# Shaping a nanobody against a DUF4189 protein

The target is a DUF4189 domain-containing protein from Alphaproteobacteria.

Target sequence: MTLLVLLASLYVAPNAWAVGAIAIDDQMGDDEPAYGVAVGEDNKRSAKKAALRYCRQNGGSNCRFIVWFETCGAVAVSKDYYGYGYGRTKAKATADALNMCDSNECNIVSAECE

Starting nanobody (VHH) sequence: QVQLQESGGGLVQAGGSLRLSCAASGRTFSDYSVGWFRKAPGKEREFVAAINSSGSKTYYADSVKGRFAFSRDNAKNTVYLQMNSLKPEDTAVYYCVADDDGDVKYINERSFLYWGQGTQVTVSS

Computed backbone of the complex, before any changes:
């Protein structure tokens, strides 16, 4: 007599899934942008909320969520433009953020990896 | 959290119209911004339209401006994309997207956390 038992997956998933996010306030006038970065969060929503909280704690009064990422994320700004990037490496995230921002006045506000 | 279900896709002749709907479950839409992105074969995903939580502000990609109209009915927890004067270039999978920030500030695919499964729109010549 064969007992049919639904077993858990035969392959082991990696440890906890980590999600990061970046939020900025680029409406600081002549001051540097405020920003907040979350890493190691369980999901996109918690990462977004944590990034916004950190941005406010860092002095932002008009913080806006920009990007979530699985591995690396980056945000660049200039006076008139912004860009974001994400990818497997900080270098790719940074390059994509600067390319999207598309000005020689663009500077990385934050670039972080899990 | 919120789950999104698109409907109203299908096959239509060029010059025709379709109305896409997106209904939310699990949570209400009334505090969410909502948008539409589309993915055509061989092209990157692109923004189509967005609407803020109250419905007072709508945003459109240049390629659809004047032809598409985005509206919301918070009482029915549903949004509608009326697509008129359809062209073969509009052929794509259309994704309903949403975010619990009711203001639409940065329009990019990573600023909307919730994504539907997509509905196919095919416009024949």

The site on the target combines a basic helical patch (Lys44, Arg45, Lys48), a strand running from Arg64 to Phe69, the loop residue Glu70, and two further strand residues, Tyr84 and Tyr86. The nanobody meets it through CDR3, its third hypervariable loop.

Numbering is sequential along each chain and follows no antibody scheme. Target residues are marked as such, and all others belong to the nanobody. Each candidate is compared with the parent sequence, the best design up to that point. All structures and effects here come from structure prediction, so real binding may differ.

## CDR3 along the strands and helix

Problem: What does Arg110→Ile do in CDR3?

Solution: It brings a large predicted loss. Arg110 lies against target Val67, Trp68, Tyr84 and Tyr86, hydrogen-bonds to the backbone of target Trp68, and forms a salt bridge with target Glu70. The variant cannot be placed reliably, but isoleucine probably lacks the reach and charge this spot favors.

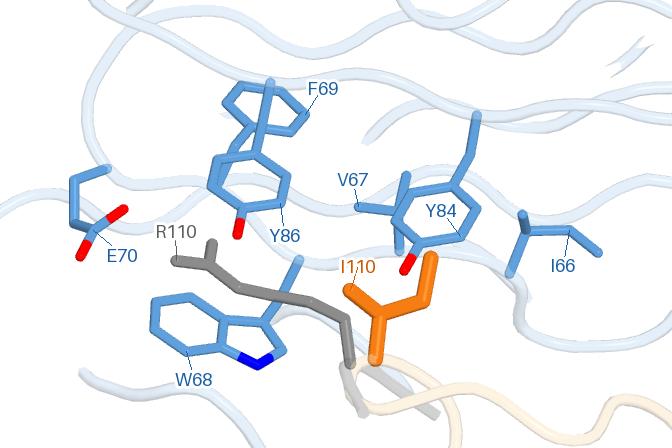
Arg110→Ile overlaid on the parent pose near target Trp68 and Glu70, with the old side chain gray, the new one orange and target residues blue. Here and below, any dashes link polar atoms that lie close in one sampled model; some don't hold up in repeat predictions, and the text doesn't count them.

Problem: How do Ser111→Lys and Leu113→Ile fare together?

Solution: The pair scores below the parent sequence. Ser111 only grazes target Phe65 and Ile66, while Leu113 nestles among target Lys44, Arg45, Lys48 and Phe65. The new arrangement is uncertain. Either added positive charge near a basic surface or isoleucine's different branching could be responsible.

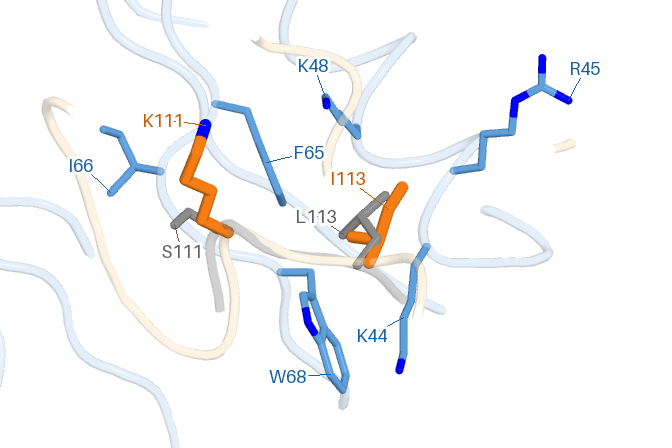
Ser111→Lys and Leu113→Ile with target Lys44, Arg45, Lys48, Phe65 and Ile66.

Problem: What follows from Asn108→Ile with Tyr114→Trp?

Solution: The calculation disfavors them. Asn108 hydrogen-bonds to target Tyr82 and rests against target Tyr84, whereas Tyr114 hardly reaches target Arg45. No dependable pose emerges. Isoleucine's side chain cannot hydrogen-bond, which may matter, though the bulkier tryptophan could also contribute.

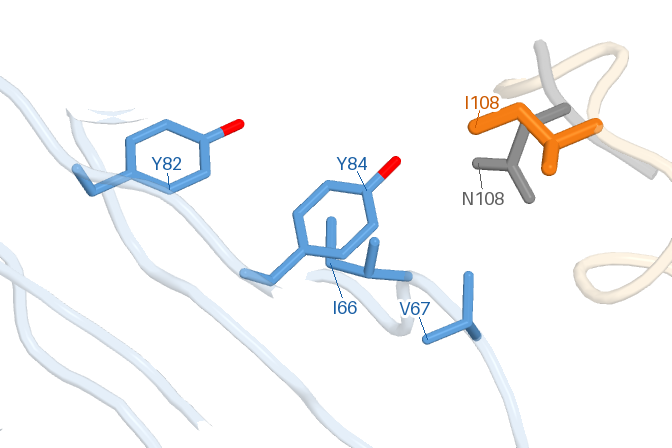
Asn108→Ile beside target Tyr82 and Tyr84.

## CDR1 and the acidic start of CDR3

Problem: What is the effect of Arg27→Asn in CDR1?

Solution: It is predicted to be about neutral and is not kept. Neither side chain makes lasting contact with the target, which probably explains why removing the charge matters so little.

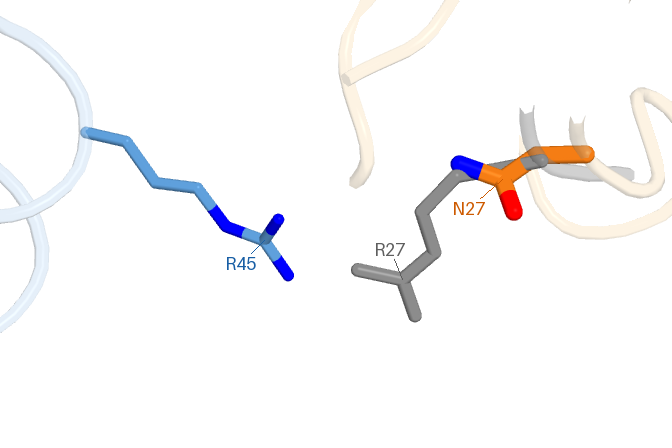
Arg27→Asn shown with target Arg45.

Problem: What happens with Asp100→Ala and Ser111→Asn?

Solution: They are predicted to destabilize the complex greatly. Asp100 forms a salt bridge with target Lys48, which alanine cannot do, and asparagine adds bulk where Ser111 skims the target strand. The lost charge is a plausible cause, but the pose is unresolved and the two effects cannot be separated.

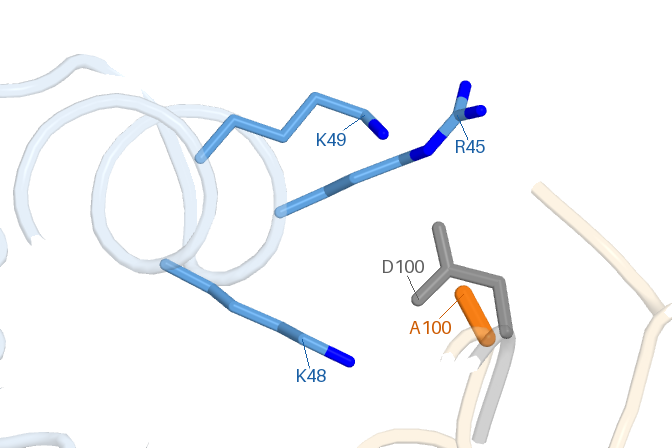
Asp100→Ala overlaid on the parent pose, near target Arg45, Lys48 and Lys49.

## The target's tyrosines and Arg64

Problem: How does Asn108→Ile combine with Arg110→Tyr?

Solution: The result is a large predicted loss. Isoleucine cannot reproduce the hydrogen bond from Asn108 to target Tyr82, nor tyrosine the salt bridge from Arg110 to target Glu70. No reliable structure results, but this aromatic surface appears to need more than hydrophobic partners.

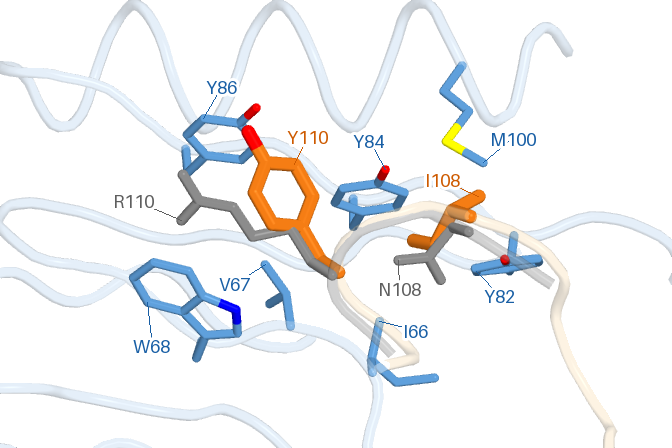
Asn108→Ile and Arg110→Tyr overlaid on the parent pose, among target Trp68, Tyr82, Tyr84 and Tyr86.

Problem: Where do Asp101→Thr and Asp103→Asn leave the design?

Solution: It scores far below the parent sequence. Asp103 pairs with the charge of target Arg64, and Asp101 sits at the fringe of target Lys48 and Arg64. The new contacts are unknown, but neutralizing both acids probably reduces attraction to these basic residues.

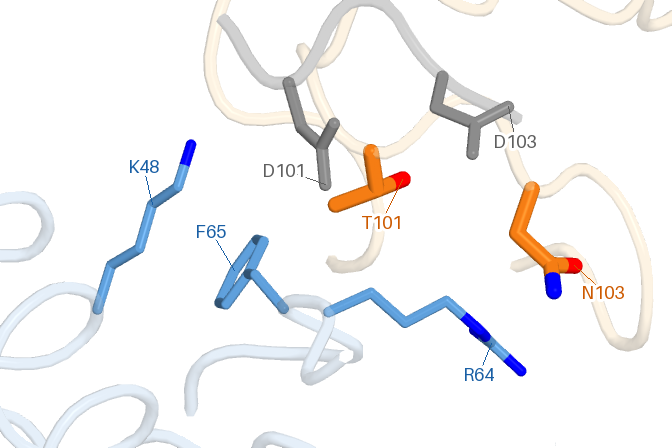
Asp101→Thr and Asp103→Asn with target Lys48, Arg64 and Phe65.

Problem: What does Glu109→Ile do alone?

Solution: It is predicted to be deleterious. Glu109 only brushes target Tyr84 and Tyr86, and the variant has no trustworthy placement, so the contacts do not explain the result.

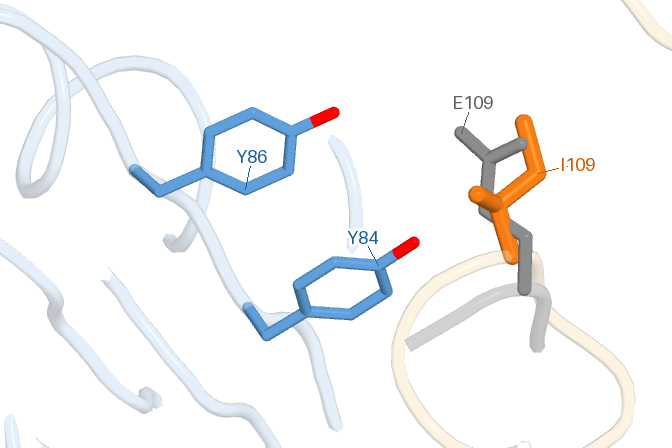
Glu109→Ile near target Tyr84 and Tyr86.

Problem: What comes of Tyr106→Asn with Asn108→Asp?

Solution: They give a large predicted gain, and both enter the parent sequence. Tyr106 hydrogen-bonds to target Asp26 and leans on target Arg64, Ile66 and Tyr82, whereas the smaller Asn106 merely grazes target Ile66 and Tyr84. Position 108 trades its hydrogen bond to target Tyr82 for bonds to target Tyr84 and Tyr86, and lies against target Val67 and Tyr86.

Nearby, Ser111 gains a hydrogen bond to the backbone of target Ile66, and the bond from Arg110 to target Trp68 becomes backbone to backbone. A carboxylate is a good acceptor for tyrosine hydroxyls, and less bulk at 106 may let the loop settle along the strand, but neither substitution can be credited alone.

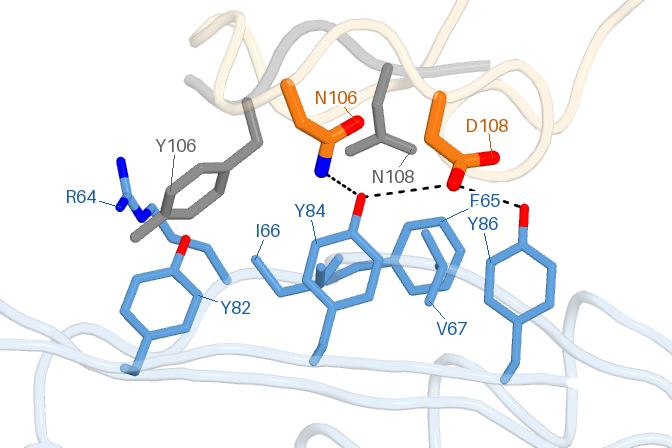
Tyr106→Asn and Asn108→Asp with target Ile66, Val67, Tyr82, Tyr84 and Tyr86.

## The strand edge and its basic neighbors

Problem: How does the complex respond to Ser111→Asp and Leu113→Phe?

Solution: The calculation strongly disfavors the pair. Ser111 now bonds to the backbone of target Ile66, and Leu113 fits between the target's helix and its Phe65. With the pose uncertain, possible causes are that aspartate lacks serine's donor hydroxyl and that phenylalanine crowds the space.

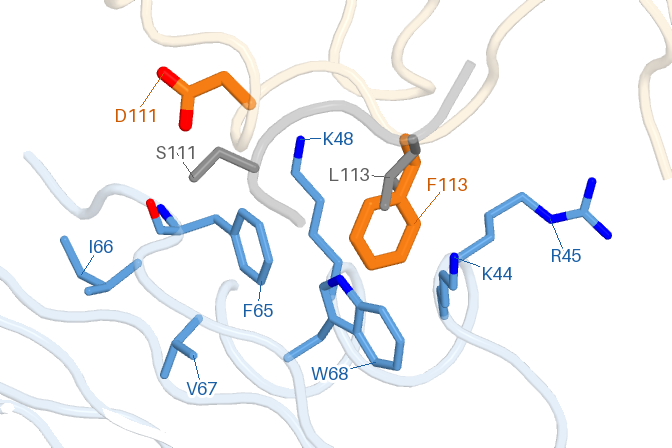
Ser111→Asp and Leu113→Phe with target Lys44, Arg45, Phe65 and Ile66.

Problem: What results from Lys105→Arg with Arg110→Ala?

Solution: The predicted loss is large. Lys105 lightly touches target Arg64, Phe65 and Ile66, while Arg105 presses against target Arg64, bringing like charges together. Ala110 contacts target Lys44 and Trp68 but has no salt bridge to target Glu70.

The pose also shifts. Asp108 leaves target Val67 and Tyr84 for target Trp68 and a salt bridge with target Lys44. Ser111 gains a backbone hydrogen bond to target Lys48, while Asp100 loses its bridge there. The new contacts apparently fail to compensate for the old.

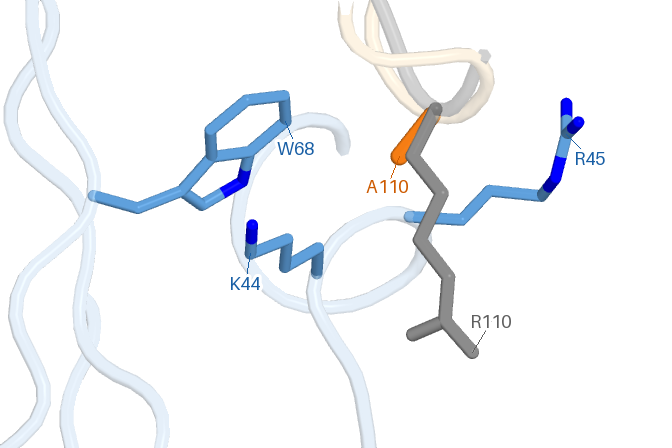
Arg110→Ala near target Lys44, Arg45 and Trp68, with the old binder overlaid on the new pose.

Problem: What about Lys105→Glu with Ser111→Gly?

Solution: This candidate is predicted to be highly deleterious. Glutamate might seem suited to nearby target Arg64, but glycine removes the hydroxyl that bonds to the backbone of target Ile66 and may loosen the loop. Without a credible pose, either substitution could be at fault.

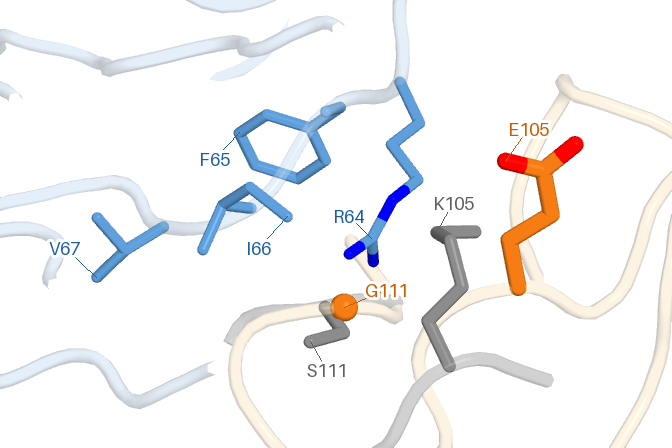
Lys105→Glu and Ser111→Gly along target Arg64, Phe65, Ile66 and Val67.

## The rim of the interface

Problem: How does Ile107→Tyr fare?

Solution: It is predicted to be beneficial and is carried forward. Neither residue touches the target consistently, so direct contacts offer no explanation. An effect on the shape of CDR3 is possible.

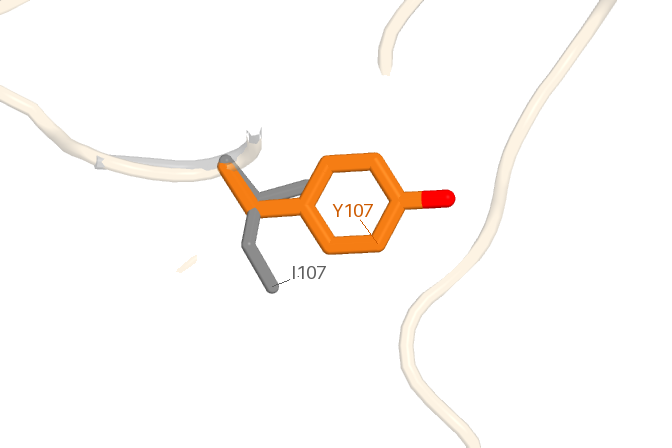
Ile107→Tyr, with no target residue close enough to be drawn.

Problem: What do Asp103→Glu and Tyr114→Phe do together?

Solution: They are predicted to stabilize the complex, and both join the parent sequence. Asp103 has a salt bridge with target Arg64, whereas the longer Glu103 rests against that residue. Tyr114 skims target Arg45, and Phe114 makes no persistent contact. These contacts do not clearly account for the gain or assign it to either substitution.

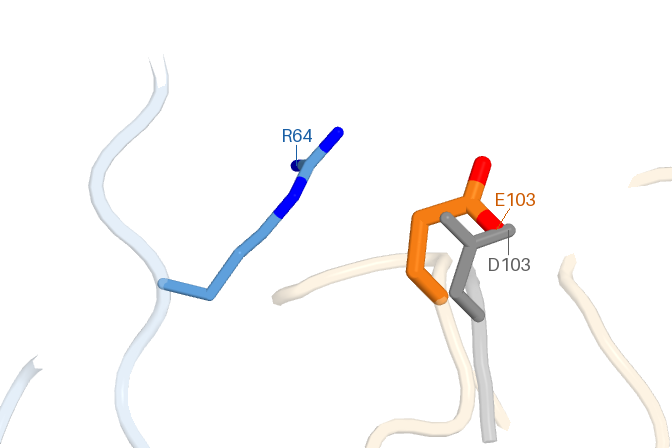
Asp103→Glu beside target Arg64.

## Around target Trp68 and the helix

Problem: What is the outcome of Asn106→Gly with Arg110→Tyr?

Solution: The candidate scores far below the parent sequence. In that parent, Asn106 hydrogen-bonds to the backbone of target Ile66, and Arg110 stretches over target Val67, Trp68 and Tyr86 while pairing with target Glu70. The variant's placement is unclear, but losing the amide, the positive charge or both is a likely cause.

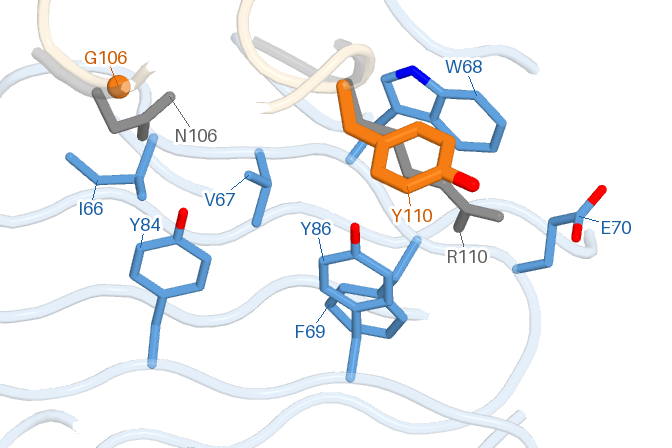
Asn106→Gly and Arg110→Tyr overlaid on the parent pose, near target Ile66, Trp68 and Glu70.

Problem: How do Arg110→Tyr and Leu113→Trp compare with the parent sequence?

Solution: They are heavily disfavored by the calculation. Tyrosine again offers no charge for target Glu70, and tryptophan may be too large where Leu113 meets target Lys44, Arg45 and Phe65. No firm pose is available to confirm either idea.

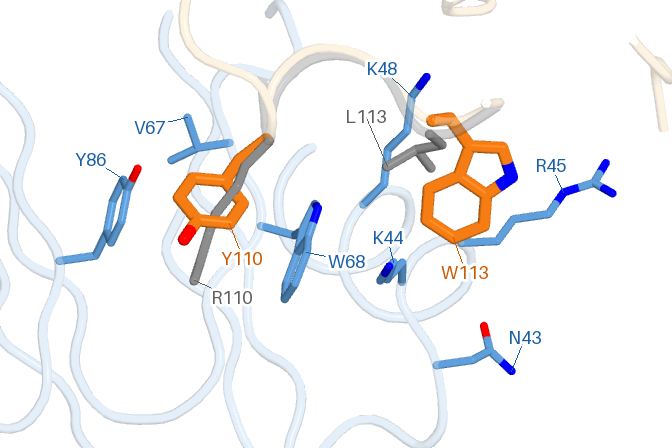
Arg110→Tyr and Leu113→Trp overlaid on the parent pose, near target Lys44, Arg45, Trp68 and Tyr86.

Problem: What follows from Asp101→Glu and Leu113→Lys?

Solution: A large loss is predicted. Asp101 now forms a salt bridge with target Arg64, and glutamate keeps the charge but alters the reach. Lysine replaces a hydrophobic contact with a positive charge beside target Lys44 and Arg45. Repulsion is plausible, though the geometry is undetermined and neither change is isolated.

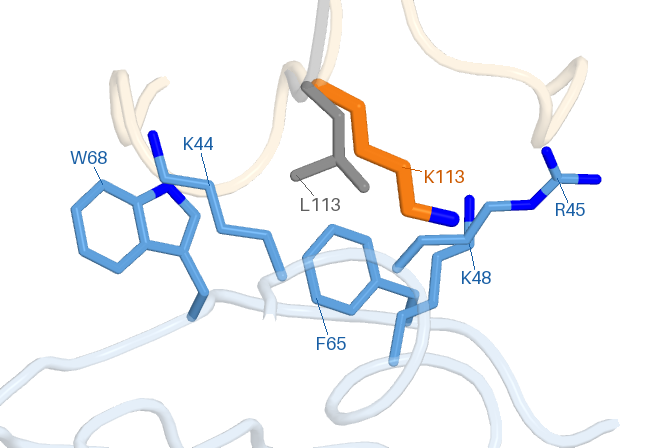
Leu113→Lys overlaid on the parent pose, among target Lys44, Arg45, Lys48 and Phe65.

Problem: What happens with Asn106→Phe and Arg110→Trp?

Solution: The pair is predicted to destabilize the complex severely. Phenylalanine cannot make Asn106's side-chain bond to the backbone of target Ile66, and tryptophan cannot replace Arg110's salt bridge with target Glu70. The variant finds no convincing pose, and large rings seem poor replacements for these polar groups.

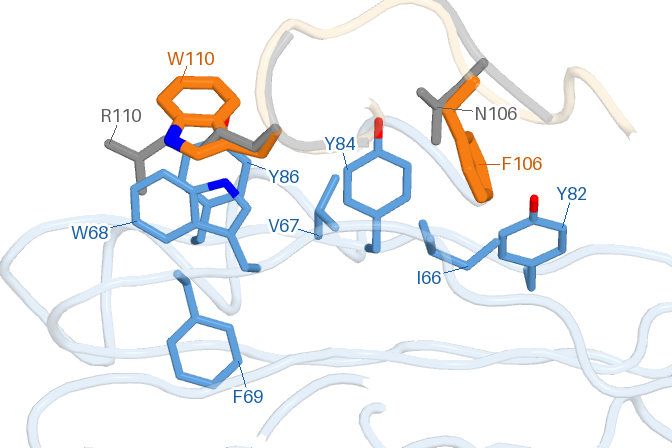
Asn106→Phe and Arg110→Trp overlaid on the parent pose, near target Ile66, Trp68, Tyr84 and Tyr86.

## The whole interface

The best design carries Asp103→Glu, Tyr106→Asn, Ile107→Tyr, Asn108→Asp and Tyr114→Phe. It scores far above the starting nanobody, and its interface is predicted with confidence.

Final sequence: QVQLQESGGGLVQAGGSLRLSCAASGRTFSDYSVGWFRKAPGKEREFVAAINSSGSKTYYADSVKGRFAFSRDNAKNTVYLQMNSLKPEDTAVYYCVADDDGEVKNYDERSFLFWGQGTQVTVSS

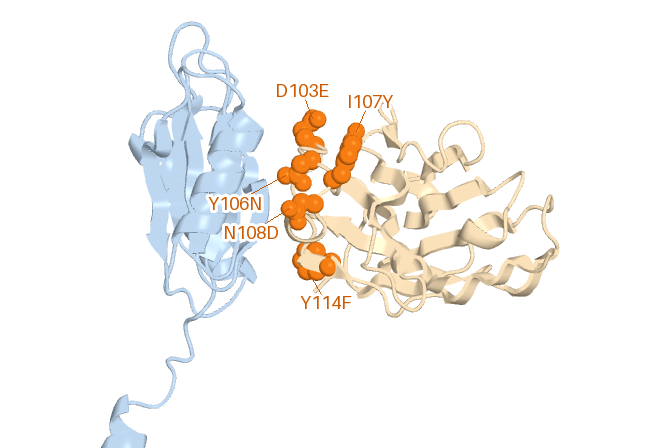
The final complex, with the target pale blue, the nanobody pale orange and side chains that differ from the start as orange spheres.

The predictions favor a CDR3 that hydrogen-bonds along the target strand and matches the charges around it. Acidic Asp99 and Asp100 face target Lys48, while Asp101 and Glu103 meet target Arg64. Lys105 bonds to the backbone of target Phe65, and the small polar Asn106 and Ser111 to that of target Ile66. Asp108 supplies an acceptor for target Tyr84 and Tyr86. Position 110 is best served by arginine, which lies along target Trp68 and reaches target Glu70, and position 113 by leucine against the helix. Tyrosine is favored at 107 despite making no steady contact.

The predictions argue against replacing Arg110, since every candidate that does so suffers a large loss, and against isoleucine at 109. On the less direct evidence of paired substitutions, they also discourage neutralizing the acids at 100, 101 and 103, exchanging Ser111, putting isoleucine at 108, or placing a beta-branched, aromatic or positive side chain at 113.